# Tuning an antibody against a DUF5348 protein

The starting design was an antibody Fv modelled against a DUF5348 domain-containing protein from Pseudomonadaceae.

Target sequence: MLKPGVRYLLIDLDESIPGYLLDNIYYEDGHRCGELKDGTFYYNMIDGITGEPKYPDGRAGHLDGMEIIRVGDGLRFRLEPEDA

Starting design: VH: EVQLQQSGPELVQPGASVKISCKTSGYTFTLHRMHWVKQSHGKSLEWIGGINPRKDKASYKQSFKDKATLTVDKSSSTAYMELNSLTSEDSAVYYCATGKIKYWGQGTLVTVSA VL: DILLTQSPAILSVSPGERVSFSCRASQSVGVYLHWFQQRINGSPRLLIEYASKLVSGIPSRFSGSGSGTDFTLTINSVESEDIADYYCQQMLQLPRTFGSGTKLEIK

Modelled complex:
Amino acid sequence: MLKPGVRYLLIDLDESIPGYLLDNIYYEDGHRCGELKDGTFYYNMIDGITGEPKYPDGRAGHLDGMEIIRVGDGLRFRLEPEDA
Amino acid sequence: EVQLQQSGPELVQPGASVKISCKTSGYTFTLHRMHWVKQSHGKSLEWIGGINPRKDKASYKQSFKDKATLTVDKSSSTAYMELNSLTSEDSAVYYCATGKIKYWGQGTLVTVSA
Amino acid sequence: DILLTQSPAILSVSPGERVSFSCRASQSVGVYLHWFQQRINGSPRLLIEYASKLVSGIPSRFSGSGSGTDFTLTINSVESEDIADYYCQQMLQLPRTFGSGTKLEIK
Repeated sequence: MLKPGVRYLLIDLDESIPGYLLDNIYYEDGHRCGELKDGTFYYNMIDGITGEPKYPDGRAGHLDGMEIIRVGDGLRFRLEPEDA
Repeated sequence: EVQLQQSGPELVQPGASVKISCKTSGYTFTLHRMHWVKQSHGKSLEWIGGINPRKDKASYKQSFKDKATLTVDKSSSTAYMELNSLTSEDSAVYYCATGKIKYWGQGTLVTVSA
Repeated sequence: DILLTQSPAILSVSPGERVSFSCRASQSVGVYLHWFQQRINGSPRLLIEYASKLVSGIPSRFSGSGSGTDFTLTINSVESEDIADYYCQQMLQLPRTFGSGTKLEIK
């Protein structure tokens, strides 16, 4: 589904782009922040306010077609190839 | 410190056009849609449209499709709204806003003289 | 277009009281609903994003709740600086729409 070597932008309903996926690795501002593995979206960064993992087991969402659905609030981020 | 700095007030005659600028700083211009909002005196906020600066693609509320034109200049991180064929009903404060409408400009007063 | 109906049009309360603002959507917007404050002569200020998430820098006396079609903004102890107009706004779909607003007055 996701093509190797292609950056896929995560885009919310307001067209904001928090980061991108490249080869199933999730990046924010050039830093490796998580991954997409077996349909599960992992986010491994520490919450800057609490000092604890933002998602205690790393599970931040799941893939549904070409969208990432965030746990807790269900916010949707569509995946779009950077050059499309 | 995100800043959206709008151009100054406009006093214009009916039938004229005006172009309002919204110069941004403190964030990556291409990562957020820019929205434009109208507020007539004593009235609620009305969304005019928004522009995706990465794709240079605008969307408009139907009532503004023939009134407003949204553009961007990525090199200067500046968004523009042009209002054409002005009438007294266009007199309002106009805002730009970005970041899921979190950050707002200071507003630009447009007054169309009778 | 998604119509947002705010009630009441005016709330008049004493300092220290709890106040709640209502916003109803003509169809479900899920959690894609924001709350704004606008003081006289000021630009709107985002208070609550996604129905219930308090924006950084906003006092903790503000809170939001609801999903779908019915949403509430609450100030648990009103202060004089809270005199303003309050708006809800949906961001589920285009066109973005705002409620008609509720004016908060302090006695």

All structures and binding outcomes here were computed, and none was measured. Residues are numbered sequentially along each chain, not by an antibody convention.

The Fv sat over an acidic target loop running from D12 to I17. The target's D14 met heavy-chain H35 and K100 and light-chain M91 and R96, while neighbouring E15 met heavy-chain R33 and N52. On one flank, heavy-chain R54 and K55 formed salt bridges with target E80. On the other, light-chain Y32 and Y50 rested against target L75.

Each variant was built on the best design so far, called the baseline, and compared with it. Only improvements were carried forward.

## 1. Light-chain Y32→F

The tyrosine lay against target L13 and L75 and hydrogen-bonded to the backbone of target R76. In simulations, the variant was predicted to bind about as favorably as the baseline. Phenylalanine kept the leucine contacts but lost the hydrogen bond, suggesting that the hydroxyl added little.

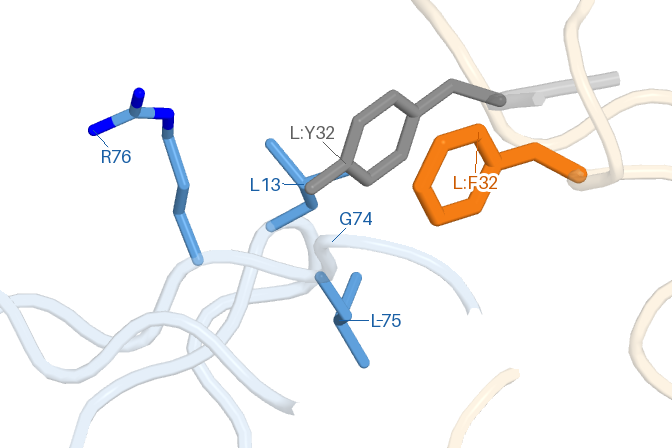
Light-chain Y32→F beside target L13, G74, L75 and R76, with the old side chain gray, the new one orange and target residues blue. These views use one predicted model apiece and draw its polar contacts as dashes; the text goes by what most predictions agree on, which may be fewer bonds.

## 2. Light-chain L94→E

This leucine had no lasting contact with the target. Predicted affinity went up, and the variant became the baseline.

The glutamate made no lasting contact either, but heavy-chain R33 gained a salt bridge to target D14. Meanwhile, backbone hydrogen bonds involving heavy-chain K100 and light-chain Y32 and R96 disappeared. The benefit was probably indirect, perhaps through repositioning of the binder's positive side chains.

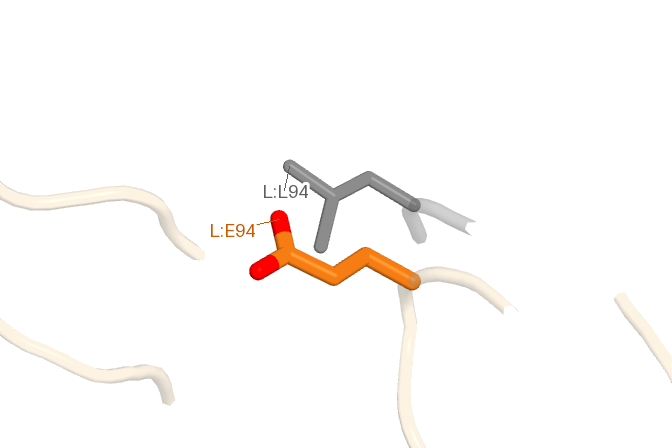
Light-chain L94→E, with no target residue close enough to draw.

## 3. Heavy-chain R33→T

The arginine now formed salt bridges with target D14 and E15. With threonine present, the binder's hold was predicted to loosen sharply. No reliable binding pose emerged, probably because a short, neutral side chain could not replace arginine's reach and charge.

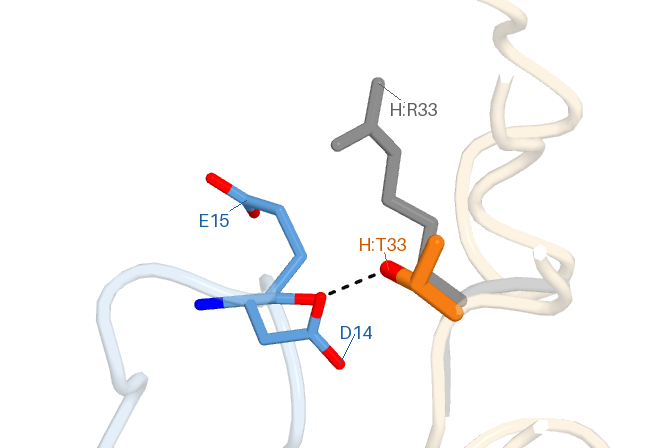
Heavy-chain R33→T beside target D14 and E15.

## 4. Light-chain M91→N and L92→Y

Light-chain M91 rested against target D14, while light-chain L92 grazed target L13. With both substitutions, the binder was expected to bind far less tightly. Its placement became uncertain. Lost methionine packing or crowding by tyrosine could have been responsible, but neither substitution was tried alone.

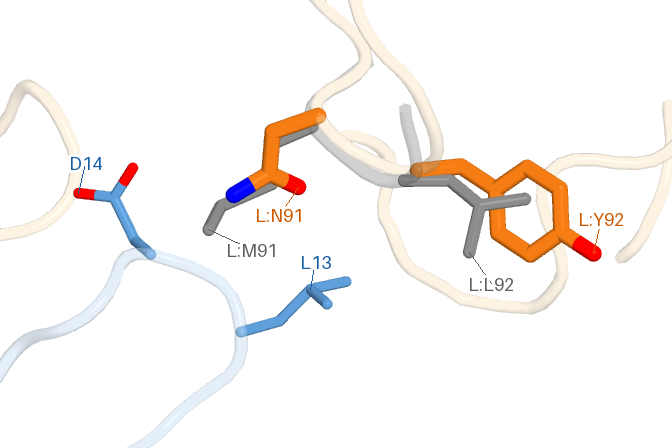
Light-chain M91→N and L92→Y, laid onto the earlier design's pose, beside target L13 and D14.

## 5. Heavy-chain R54→N

This arginine lay against target L9 and I17 and paired with target E80. The model suggested that asparagine left affinity much lower than before, and it found no dependable pose. Arginine probably did double duty, offering a long stem to the hydrophobic residues and a charged tip to the glutamate.

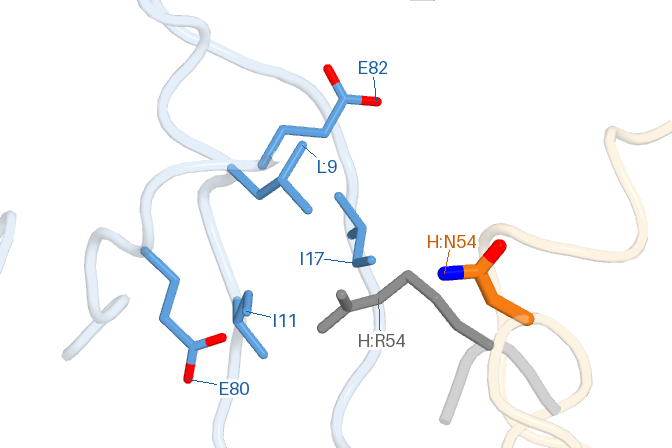
Heavy-chain R54→N among target L9, I11, I17, E80 and E82.

## 6. Heavy-chain N52→D

The asparagine hydrogen-bonded to target E15. Simulations predicted that the variant would bind far less favorably than the baseline, with no convincing pose. Aspartate has nearly the same shape, so the likely problem was chemical: a hydrogen-bond donor had become a negative charge facing another negative charge.

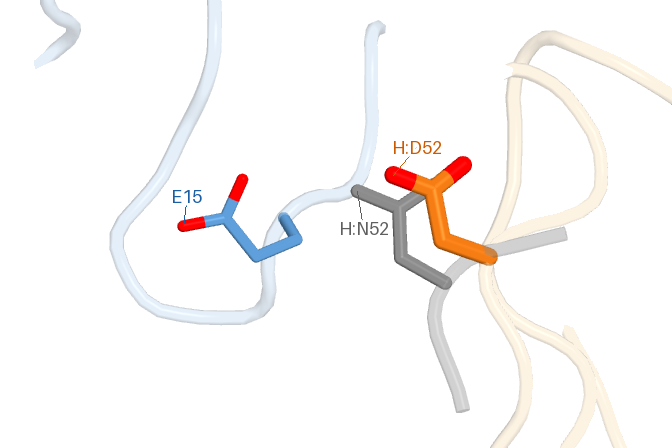
Heavy-chain N52→D beside target E15.

## 7. Heavy-chain R33→T and light-chain Y50→W

The arginine paired with target D14 and E15, and the tyrosine leaned on target L75. Predicted affinity fell steeply, and the complex could not be modelled with confidence. Heavy-chain R33→T had done the same alone, so this variant revealed little about the tryptophan.

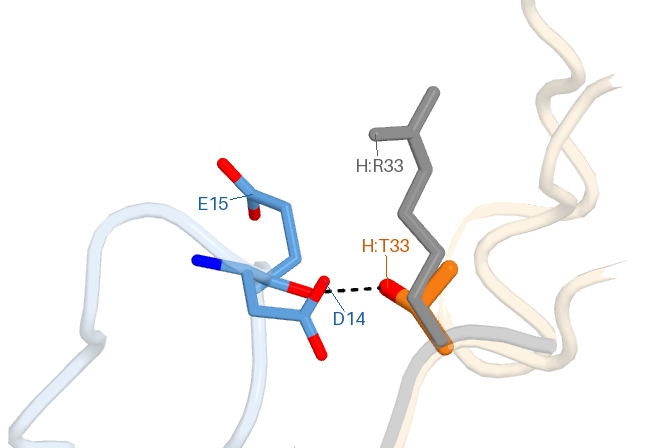
Heavy-chain R33→T with target D14 and E15.

## 8. Heavy-chain H35→Y and light-chain L92→V

The histidine hydrogen-bonded to target D14, and the leucine only brushed target L13. With both substitutions in place, the modelled hold loosened greatly, leaving no trustworthy pose. A larger tyrosine may have crowded the site around target D14, although the valine could also have contributed.

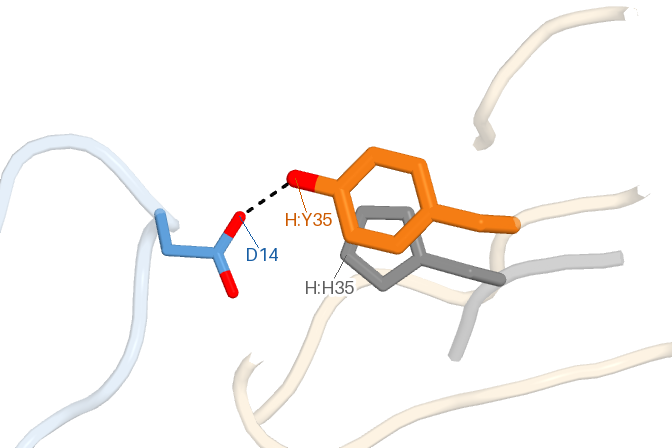
Heavy-chain H35→Y beside target D14.

## 9. Heavy-chain R33→E

This substitution reversed the charge of the residue bridging target D14 and E15. With glutamate, the binder was expected to bind much less tightly, and no clear pose emerged. Repulsion was plausible, but neutral threonine had also fared badly, so losing arginine may have been enough.

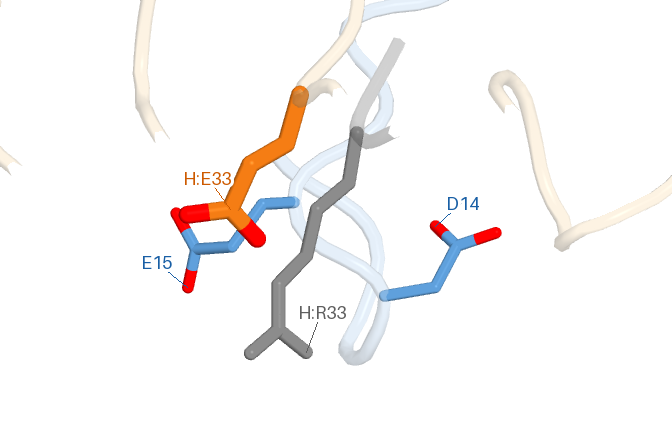
Heavy-chain R33→E beside target D14 and E15.

## 10. Light-chain Y32→S

In the baseline, the tyrosine still touched target L13 and L75. The model suggested that serine left affinity about where it was.

Serine only skimmed target L13. Light-chain V31 gained contact with target D73, while light-chain K53 lost its packing and salt bridge there. The aromatic ring appeared dispensable, perhaps because nearby contacts could rearrange.

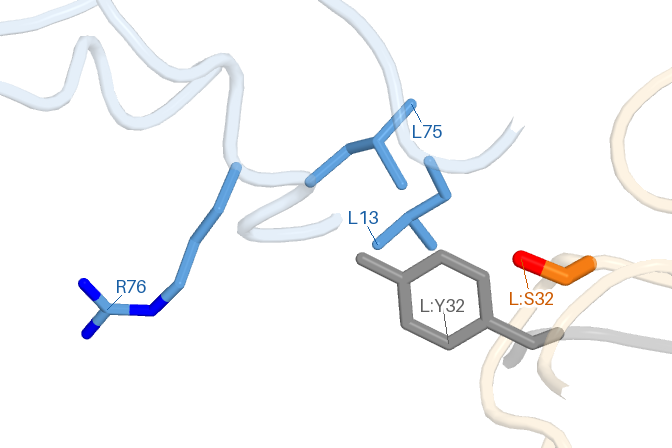
Light-chain Y32→S beside target L13, L75 and R76.

## 11. Light-chain Y32→M

Methionine replaced the same tyrosine next to target L13 and L75. In simulations, this variant was predicted to bind less favorably than the baseline.

Methionine retained the leucine contacts, but heavy-chain R33 lost its salt bridge to target D14. That loss may have mattered. Local packing did not explain the result, since serine had been tolerated with less of it.

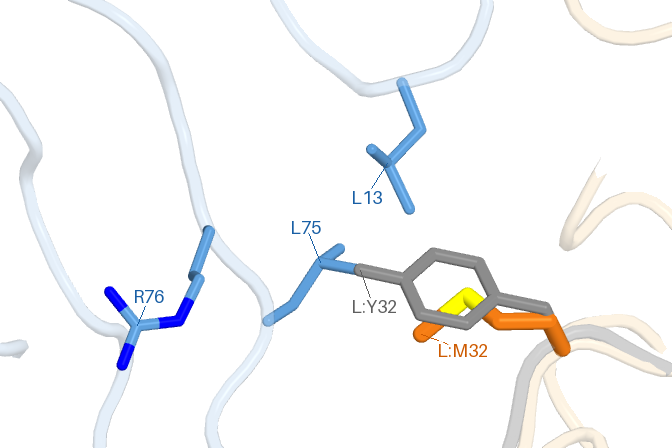
Light-chain Y32→M beside target L13, L75 and R76.

## 12. Light-chain Y50→R and R96→H

Light-chain Y50 rested on target L75, and light-chain R96 formed a salt bridge with target D14. Predicted affinity dropped sharply, and the pose became unreliable. Histidine, shorter and mostly neutral, probably gave up the bridge, while the new arginine may have been repelled by target R70. Their effects could not be separated.

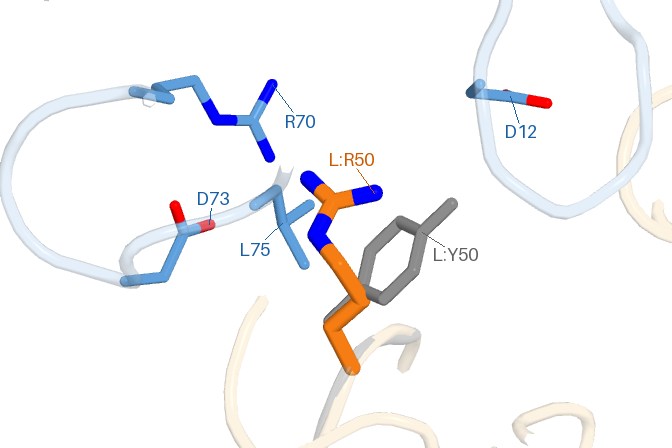
Light-chain Y50→R, laid onto the earlier design's pose, near target D12, R70, D73 and L75.

## 13. Heavy-chain I101→L

This CDR-H3 isoleucine made no persistent target contact. With leucine present, the binder's hold was predicted to tighten, and the substitution joined the baseline.

Leucine made no persistent contact either, and light-chain K53 lost its packing and salt bridge with target D73. The contacts did not explain the gain, though different side-chain branching might have suited the loop.

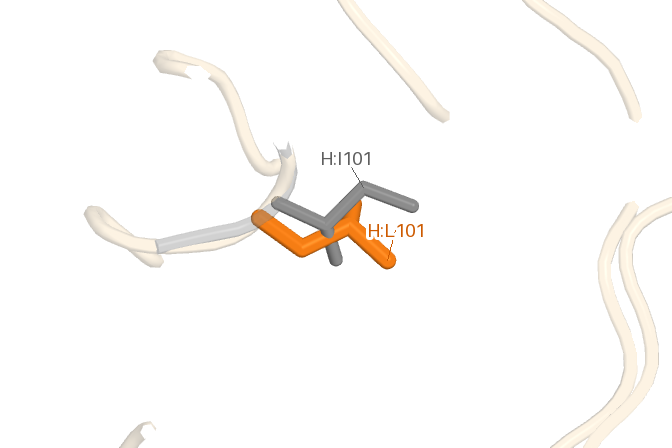
Heavy-chain I101→L, with no target residue near enough to draw.

## 14. Heavy-chain R54→A

In this baseline, the arginine touched target I17 and paired with target E80. With alanine, the binder was expected to bind far less tightly, and it could not be placed reliably. As with asparagine, the likely cause was the loss of length and positive charge.

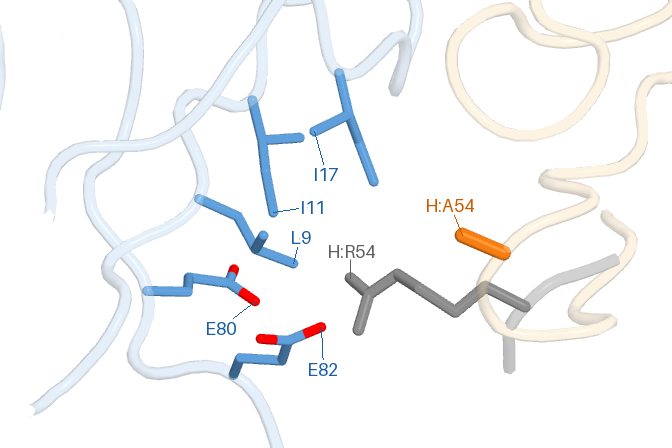
Heavy-chain R54→A among target L9, I11, I17, E80 and E82.

## 15. Heavy-chain G99→N and light-chain L33→F

Neither original residue consistently touched the target. The model suggested that the pair left affinity higher than before, and both were kept.

The asparagine lightly touched target S16, while the phenylalanine made no lasting target contact. Heavy-chain K100 traded packing against target S16 for a hydrogen bond to it and settled against target D12. Light-chain K53 regained its salt bridge to target D73. These adjustments may explain the gain, but neither substitution could be credited alone.

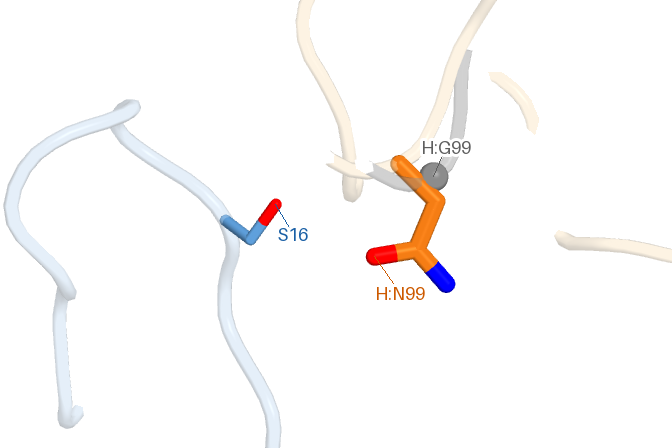
Heavy-chain G99→N beside target S16.

## 16. Heavy-chain H32→N

The histidine both hydrogen-bonded to target S16 and pressed against it. Simulations of the complex predicted that the variant would bind less favorably than the baseline.

Asparagine kept the hydrogen bond but not the packing. Heavy-chain R33 also lost its packing against target D14 and its salt bridge to target E15, and heavy-chain K100 no longer packed against target D12. The ring may have helped seat the whole target loop.

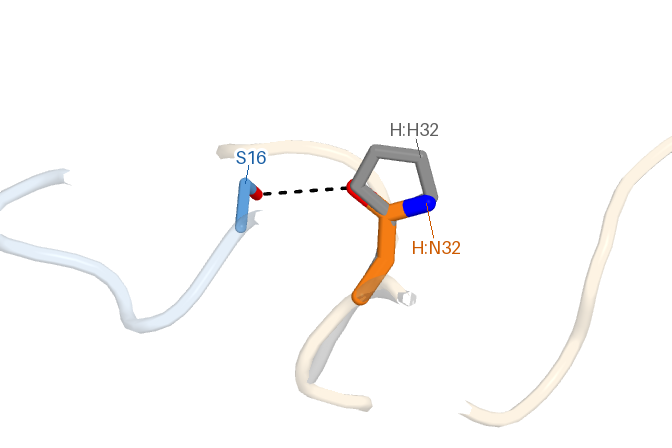
Heavy-chain H32→N beside target S16.

## What this target wants

The best design was variant 15, carrying light-chain L33→F and L94→E with heavy-chain G99→N and I101→L. It was predicted to bind far better than the starting design, with a confidently modelled interface.

Final design: VH: EVQLQQSGPELVQPGASVKISCKTSGYTFTLHRMHWVKQSHGKSLEWIGGINPRKDKASYKQSFKDKATLTVDKSSSTAYMELNSLTSEDSAVYYCATNKLKYWGQGTLVTVSA VL: DILLTQSPAILSVSPGERVSFSCRASQSVGVYFHWFQQRINGSPRLLIEYASKLVSGIPSRFSGSGSGTDFTLTINSVESEDIADYYCQQMLQEPRTFGSGTKLEIK

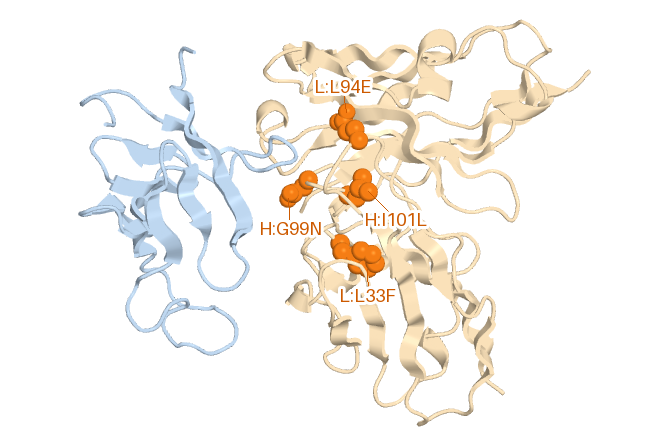
The final complex, with the target pale blue, the binder pale orange and side chains that differ from the start as orange spheres.

The predictions favored positive charges and hydrogen-bond donors around the target's acidic residues. The clearest cases were heavy-chain R33 at target D14 and E15, heavy-chain N52 at target E15, and heavy-chain R54 reaching past target I17 to E80. At target S16, they preferred the ring of heavy-chain H32 to a smaller amide.

Heavy-chain H35 and light-chain M91 and R96 completed the site around target D14, though these were changed only alongside other residues. Light-chain Y32 was more forgiving, tolerating phenylalanine or serine but not methionine.

Overall, the predictions favored preserving this polar core and adjusting positions with little direct target contact, where all the retained substitutions lay. They argued against shortening the key arginines or placing negative charge directly opposite target D14 and E15.